Engineer: The target is a bacterial PD(D/E)XK endonuclease domain-containing protein.

Target sequence: MEVIEPEAKSFLDLALDRGYKIEKCSREMSRKGIDFNMKGVYKARNKEVHMLVAVKRRKSPKPSKYLDRWIWIEFKGSGGVDGWIYGIAHFIAFERSHDYIVVSRKALLDYVNSSKGKIRWDLPFVATPREAKYRIYQNPKTRCQITQILSKDIIQLEGAQVWEK

Starting minibinder: MELSEEELRELRREIERLEEEAARNGNEVTLKMRKELYAILESYGVDTMAFEASDFAPKRGIPDTLEDLKEFVRALFRFLRGEEE

The predicted pose of the binder on its target:
């Protein structure tokens, strides 16, 4: 069991520190993969701005260079339904060992669909998720479909932020 | 908070330099230029996440061309001034 440093903060804590208000998501939003409905700190004239955020939690409680370097993109979820990349979130927050990468879902989708995204849909699918680095793995039982891309390629997208825990 | 009219003019001038750079680049807006745009906006305290989630933001969120960049900028300034959509 690893002891977490006293200054490690959740995504919620980091958002509150930045002045965002957080509202509970409806059941419908939660079913669509939304974890937080953040209200923006926009100037106080006319409207609040609602920012729908999906948080992709890390799979291990202890630091991992591999998990910090490789980010999973889901094109199809269980049952072959559209993956979260096609969902309704405005932002995706990828949890890493010491931070979150917060990125526009639309910017990420545009990147992975472009020739600059490097994803080789033209090649045969790989046999395991770990091999799916800019390649496609499709689980034969669940029909989920994923790739992995470098976190540095996501961080360089316009508007991407790194929120340190 | 709200930018002053002076700050808005200064911000507009900095963005104009990026538009000129895109014009010299065959009207193509590179990833480097887009990152610079966001760095400029953040230096003025613009909440870019709130803008992107707002009703002002263009449906095509990525300005790849000078034309798209100009559309993005017009929408951004409407957002910053608090205009109705």
């Amino acid at each position: 069991m690893e002891v977490i440093e006293p200054e490690a903060k959740s995504f919620l804590d980091l958002a509150l520190d930045r002045g965002y208000k957080i509202e509970k998501c409806s059941r419908e939003m939660s079913r669509k993969g939304i974890d937080f409905n953040m209200k923006g700190v926009y100037k106080a004239r006319n409207k609040e701005v609602h920012m729908l955020v999906a948080v992709k939690r890390r799979k291990s409680p202890k630091p991992s260079k591999y998990l910090d370097r490789w980010i999973w993109i889901e094109f199809k979820g269980s049952g072959g339904v559209d993956g979260w990349i096609y969902g309704i979130a405005h932002f995706i927050a990828f949890e890493r060992s010491h931070d979150y990468i917060v990125v526009s879902r639309k910017a990420l989708l545009d990147y992975v669909n472009s020739s600059k995204g490097k994803i080789r849909w033209d090649l045969p699918f790989v046999a395991t998720p770990r091999e799916a680095k800019y390649r496609i793995y499709q689980n034969p039982k669940t029909r989920c479909q994923i790739t992995q891309i470098l976190s540095k390629d996501i961080i360089q997208l316009e508007g991407a932020q790194v929120w340190e825990k | 908070m709200e930018l002053s009219e002076e700050e808005l003019r200064e911000l507009r001038r900095e963005i104009e330099r990026l538009e000129e750079e895109a014009a010299r680049n065959g009207n193509e807006v590179t990833l480097k230029m887009r990152k610079e745009l966001y760095a400029i906006l953040e230096s003025y305290g613009v909440d870019t996440m709130a803008f992107e989630a707002s009703d002002f933001a263009p449906k095509r969120g990525i300005p790849d061309t000078l034309e798209d960049l100009k559309e993005f900028v017009r929408a951004l300034f409407r957002f910053l001034r608090g205009e109705e959509e």

Analyst: All structures and binding changes here are computed predictions, not experimental observations.

Engineer: The first step is Y38L/M49K. What happens?

Analyst: Predicted binding is reduced, with no reliable pose. In the starting binder, Tyr38 on helix 2 lies against the target's Glu158 and Gly159, and Met49 on helix 3 against its Phe91 and Val102. Losing the ring could matter, as could putting a charge on that hydrophobic patch. The starting design remains the current lead.

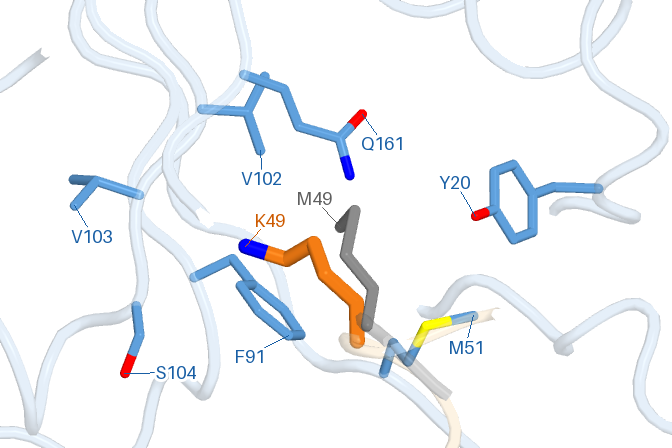
M49K laid onto the earlier pose near target Phe91 and Val102, with the old side chain gray, the new one orange and target residues blue. In every panel, a dashed line is a polar contact in that particular model; some don't hold up in repeat predictions, and the text doesn't count them.

Engineer: What about A50E/E52M/D64Y?

Analyst: The modelled interface improves greatly, making this the current lead. On helix 3, Ala50 touched target Val49; Glu50 reaches Gly40, Val41, Tyr42 and Met51, hydrogen-bonding to the backbone of Val41 and Tyr42. Binder residue 52 stays marginal. In the binder's loop, Asp64 sat near the like-charged target Asp110, whereas Tyr64 rests on Ser114 and Lys116. That loop also gains backbone hydrogen bonds to target Lys106 and Asp110. Both the longer reach and the relieved repulsion plausibly help.

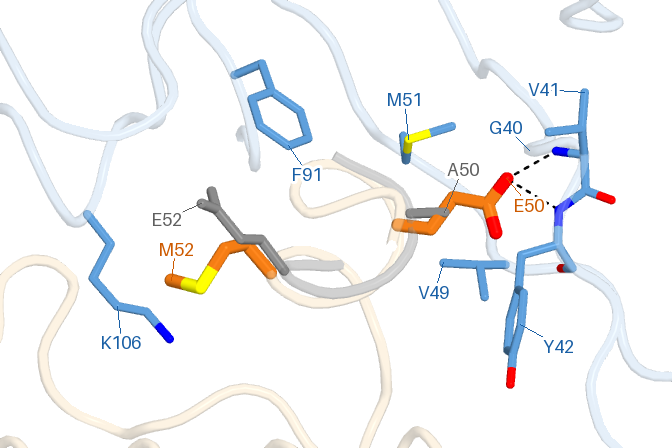
A50E/E52M with target Gly40, Val41, Tyr42, Met51 and Phe91.

Engineer: And E2W/K35S/E50D?

Analyst: Predicted binding is sharply reduced, and no dependable pose emerges. The binder's Glu2 and Lys35 only grazed the target, so I suspect Asp50: it keeps the charge but, one carbon shorter, may not reach the target backbone. The mutations aren't separated, though.

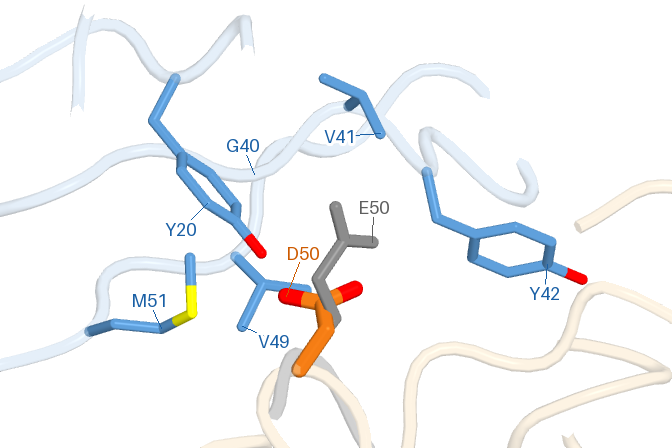
E50D laid onto the earlier pose, with target Gly40, Val41, Tyr42 and Met51.

Engineer: How does N27D/Y38F/L41M fare?

Analyst: Predicted binding is essentially unchanged, so the current lead stays. Binder positions 27 and 41 have no stable contact before or after. Phe38 covers target Glu158 and Gly159 as tyrosine did, suggesting that the hydroxyl is dispensable.

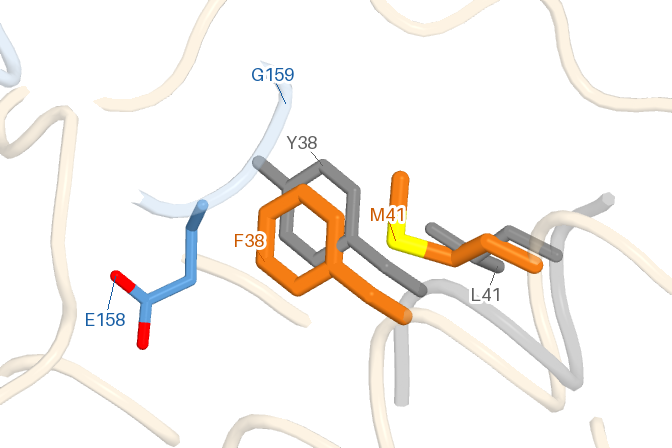
Y38F/L41M with target Glu158 and Gly159.

Engineer: What does P58K/E83K do?

Analyst: The modelled interface deteriorates badly. Binder Pro58 made a backbone hydrogen bond to target Lys106, which Lys58 merely brushes. Further along the loop, Gly61 and Ile62 lose their bonds to target Asp110, while position 83 stays peripheral. Proline's rigidity may hold the loop in shape, and lysine may be unwelcome beside another lysine.

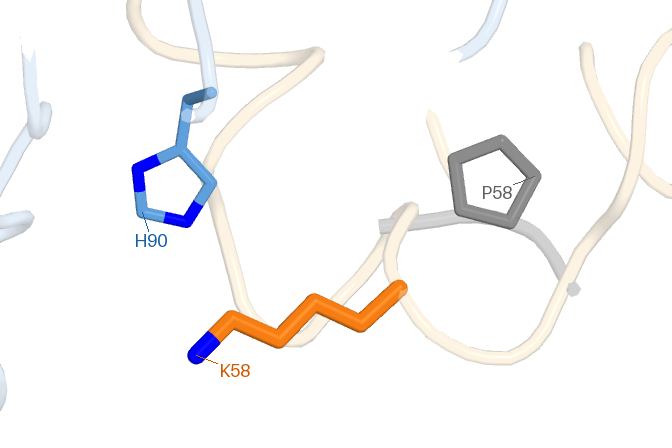
P58K near target His90, with the old binder laid onto the new pose.

Engineer: Then R34K/F79L?

Analyst: Predicted binding is much reduced, and the pose shifts. Binder Arg34 formed a salt bridge with target Glu158; Lys34 instead bonds to the backbone of Gln156. On helix 4, Phe79 lay against target Tyr42, but Leu79 meets Arg45. These conservative swaps give up arginine's broad charged group and an aromatic pairing, and either could be costly.

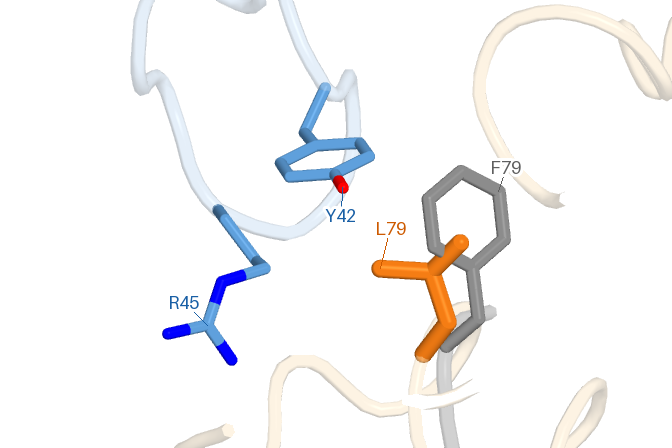
F79L with target Tyr42 and Arg45, the old binder laid onto the new pose.

Engineer: What comes of D55E/P63I?

Analyst: A large improvement in the modelled interface makes this the current lead. Neither loop position had a lasting contact before. Now Glu55 just reaches target Lys47, while Ile63 nestles against target Glu158 and makes a backbone hydrogen bond with it. Unlike proline, isoleucine has a backbone NH to donate, which may explain that bond. Binder Leu31, Asp47 and Phe56 also gain packing, although Glu50 lets go of target Tyr42.

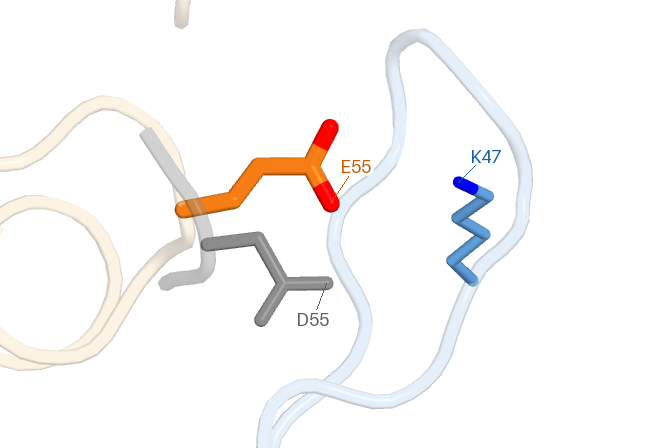
D55E with target Lys47.

Engineer: How about A53V/G61V/G82F?

Analyst: The modelled interface deteriorates severely, leaving no trustworthy pose. Binder Ala53 fitted against target Met51 and His90. The loop glycines made backbone hydrogen bonds, Gly61 to target Asp110 and Gly82 to Tyr42 and Arg45. Larger side chains could crowd these sites or disfavor backbone shapes that glycine adopts easily.

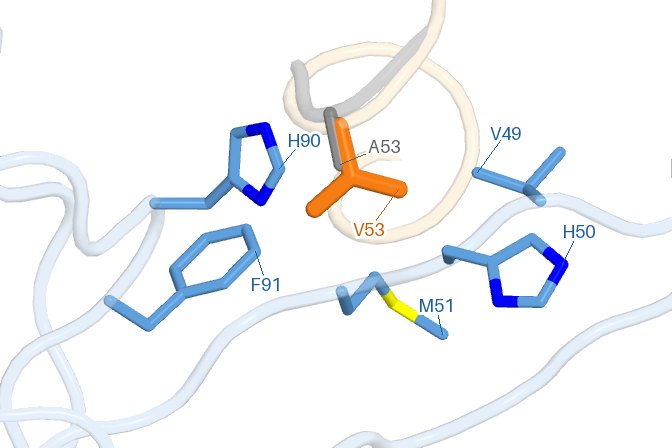
A53V laid onto the earlier pose, with target Met51, His90 and Phe91.

Engineer: And E2A/L8R?

Analyst: This leaves predicted binding about the same, and it isn't kept. Near the binder's N-terminus, Ala2 settles against target Lys43, which Glu2 only skimmed. Position 8 on helix 1 stays out of the interface, so it probably has little to gain or lose.

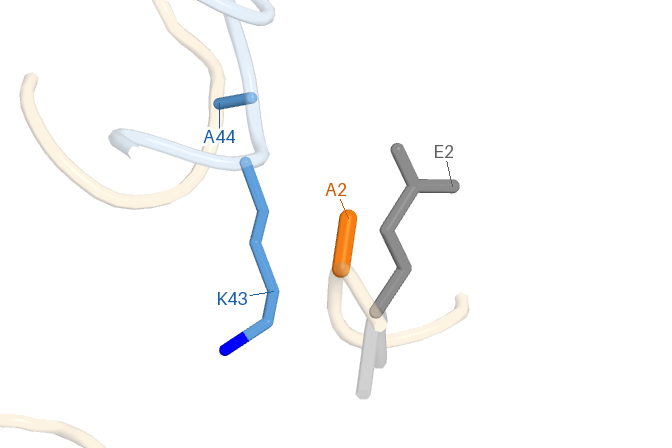
E2A with target Lys43 and Ala44.

Engineer: What happens with I62L/I63M/E83R?

Analyst: Predicted binding is reduced. In the binder's loop, Leu62 keeps isoleucine's partners, target Asp110, Tyr111 and Glu158, and adds Ala107 and Leu157. Met63, however, keeps the backbone bond to Glu158 without the packing. Arg83 loses a faint contact with target Tyr42 and Arg45, possibly repelled by the latter, and binder Phe56, Phe79 and Gly82 lose interactions with Tyr42. Those losses seem to outweigh the gain.

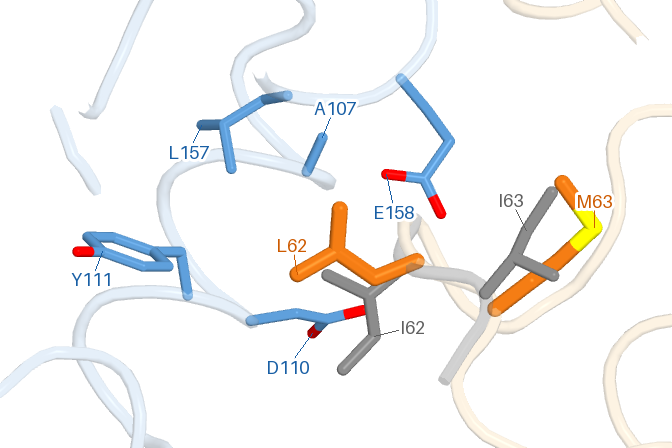
I62L/I63M with target Ala107, Asp110, Tyr111, Leu157 and Glu158.

Engineer: What about E2A/Y38F/E42K?

Analyst: The modelled interface improves, and this becomes the current lead. The contacts don't explain why: binder Ala2 hardly touches target Lys43, Phe38 keeps tyrosine's partners, and Lys42 on helix 2 has no persistent contact. E2A and Y38F each appeared in a neutral step, which hints at E42K, perhaps through charge, but no variant isolates it.

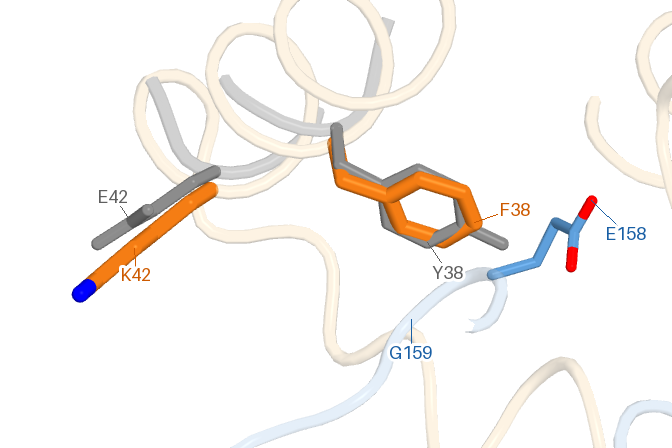
Y38F/E42K with target Glu158 and Gly159.

Engineer: How does F38H/Y64D do?

Analyst: Predicted binding is strongly reduced. Binder Asp64 keeps tyrosine's contact with target Lys116 and adds a salt bridge. But the smaller, more polar His38 leaves target Glu158 and Gly159, and binder Ile62 and Ile63 lose interactions with Glu158. The new ion pair apparently cannot compensate.

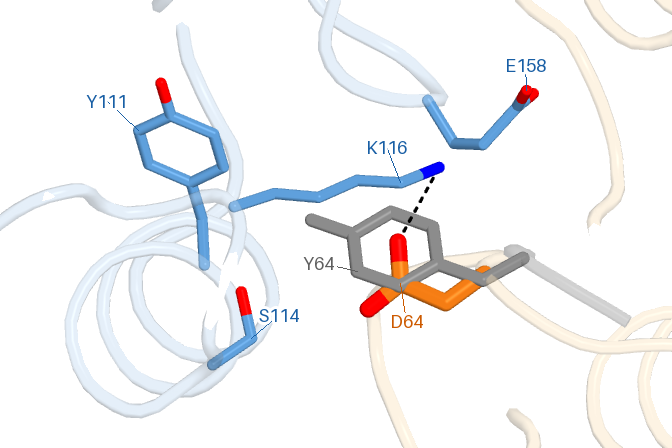
Y64D with target Tyr111, Ser114, Lys116 and Glu158.

Engineer: Next, A2I/L31P/Y64F?

Analyst: The modelled interface deteriorates markedly. Binder Leu31 leaned on target Gln156, which Pro31 scarcely reaches, and proline may also distort helix 2. That seems the likeliest cause, since Phe64 still meets target Lys116 and adds Ser114, while Ile2 loses only a glancing contact.

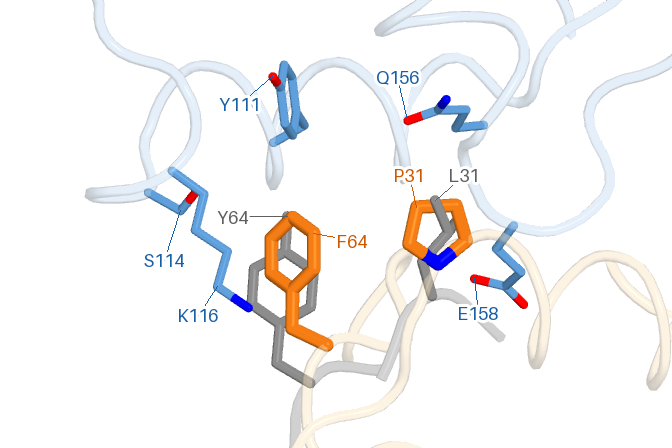
Y64F/L31P with target Ser114, Lys116 and Gln156.

Engineer: And L31V/F38N/R60M?

Analyst: Here predicted binding is greatly reduced. The shorter Val31 only grazes target Gln156, Asn38 gives up the ring's contacts with Glu158 and Gly159, and binder Arg34 loses its salt bridge to Glu158. Loop position 60 is marginal either way. Helix 2 appears to need larger nonpolar side chains to stay seated.

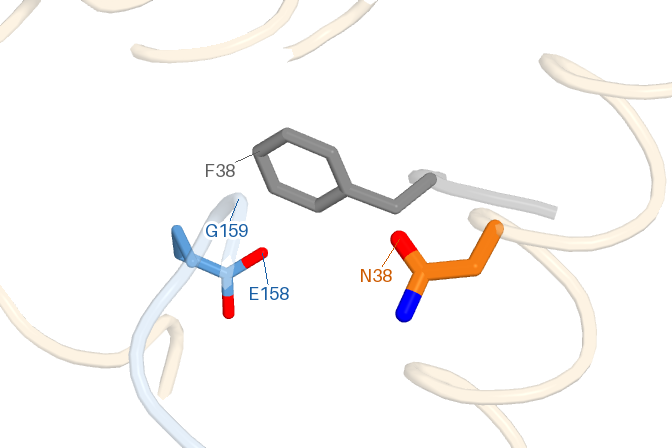
F38N with target Glu158 and Gly159.

Engineer: What does M1G/D47Q/A53F give?

Analyst: A steep deterioration of the modelled interface. Binder Gln47 trades aspartate's hydrogen bond to target Tyr20 for bonds to the backbone of Val41 and Lys43. Phe53 adds target Val49 and His50 to alanine's partners, and position 1 remains peripheral. Meanwhile the salt bridges from binder Arg34 to target Glu158 and binder Glu55 to target Lys47 disappear. The bulky ring may be wedging the binder out of position.

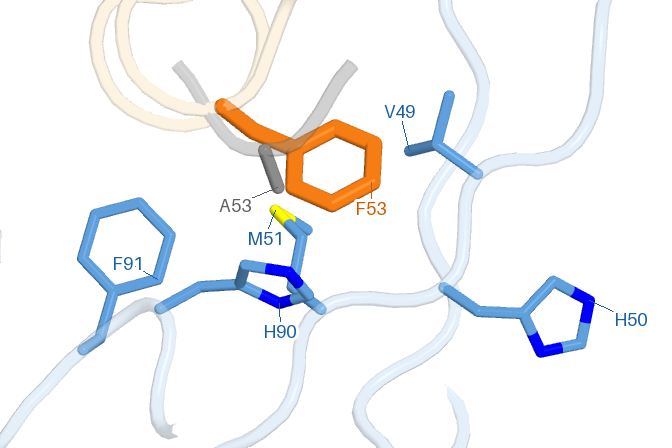
A53F with target Val49, His50, Met51, His90 and Phe91.

Engineer: How about M49W/Y64E?

Analyst: Predicted binding is reduced. Binder Trp49 keeps methionine's partners, target Phe91, Val102 and Gln161, adds Tyr20, Met38 and Trp163, and bonds to the backbone of Gly159. Yet binder Asp47 loses its packing on Tyr20, and Glu64 abandons target Lys116. Tryptophan may displace its neighbors, or the loss may come from position 64.

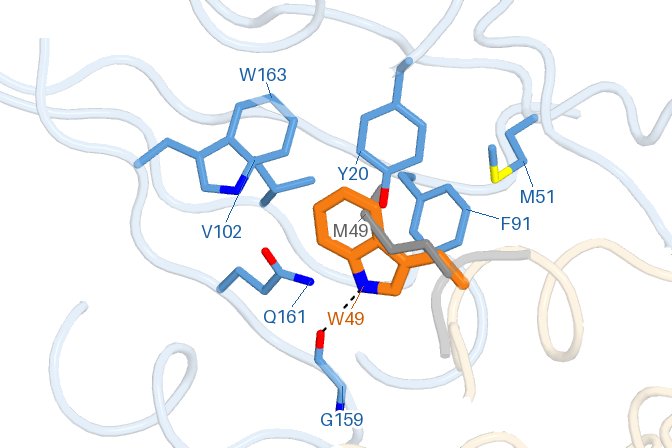
M49W with target Tyr20, Phe91, Val102, Gly159, Gln161 and Trp163.

Engineer: Which design is best overall?

Analyst: The one carrying A50E/E52M/D64Y, D55E/P63I and E2A/Y38F/E42K. Its predicted binding is greatly improved over the start, with a confidently modelled interface.

Final sequence: MALSEEELRELRREIERLEEEAARNGNEVTLKMRKELFAILKSYGVDTMEFMASEFAPKRGIIYTLEDLKEFVRALFRFLRGEEE

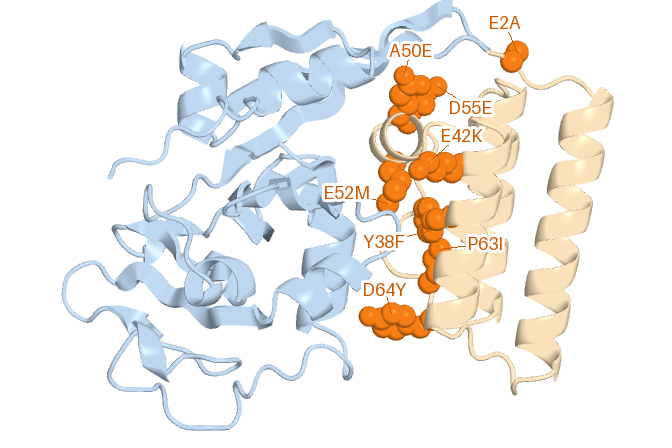
The final complex, target pale blue and binder pale orange, with side chains that differ from the start as orange spheres.

Engineer: So what does this target want from a binder?

Analyst: The predictions favor the following, though every step combined mutations, so individual preferences are inferred. On helix 2, the binder needs Leu31 against target Gln156, Arg34 paired with Glu158, and phenylalanine or tyrosine at 38 over Glu158 and Gly159. On helix 3, Met49 suits the target's hydrophobic Phe91 and Val102, long Glu50 reaches Gly40 and Met51, and small Ala53 fits against Met51 and His90.

In the binder's loops, Asp47 bonds to target Tyr20, while Glu55 and Glu84 complement the positive patch at Arg45 and Lys47. Pro58 and Gly61 make backbone bonds to target Lys106 and Asp110, Ile62 and Ile63 cover Glu158, and Tyr64 rests on Lys116. Aromatic Phe56 and Phe79 meet target Tyr42.

The predictions argue against proline in helix 2, polar residues at binder position 38, lysine at 49 or 58, shortening 50, enlarging 53 or the loop glycines, and acids at 64. Extra contacts at one position are a poor bargain when established ones are lost elsewhere.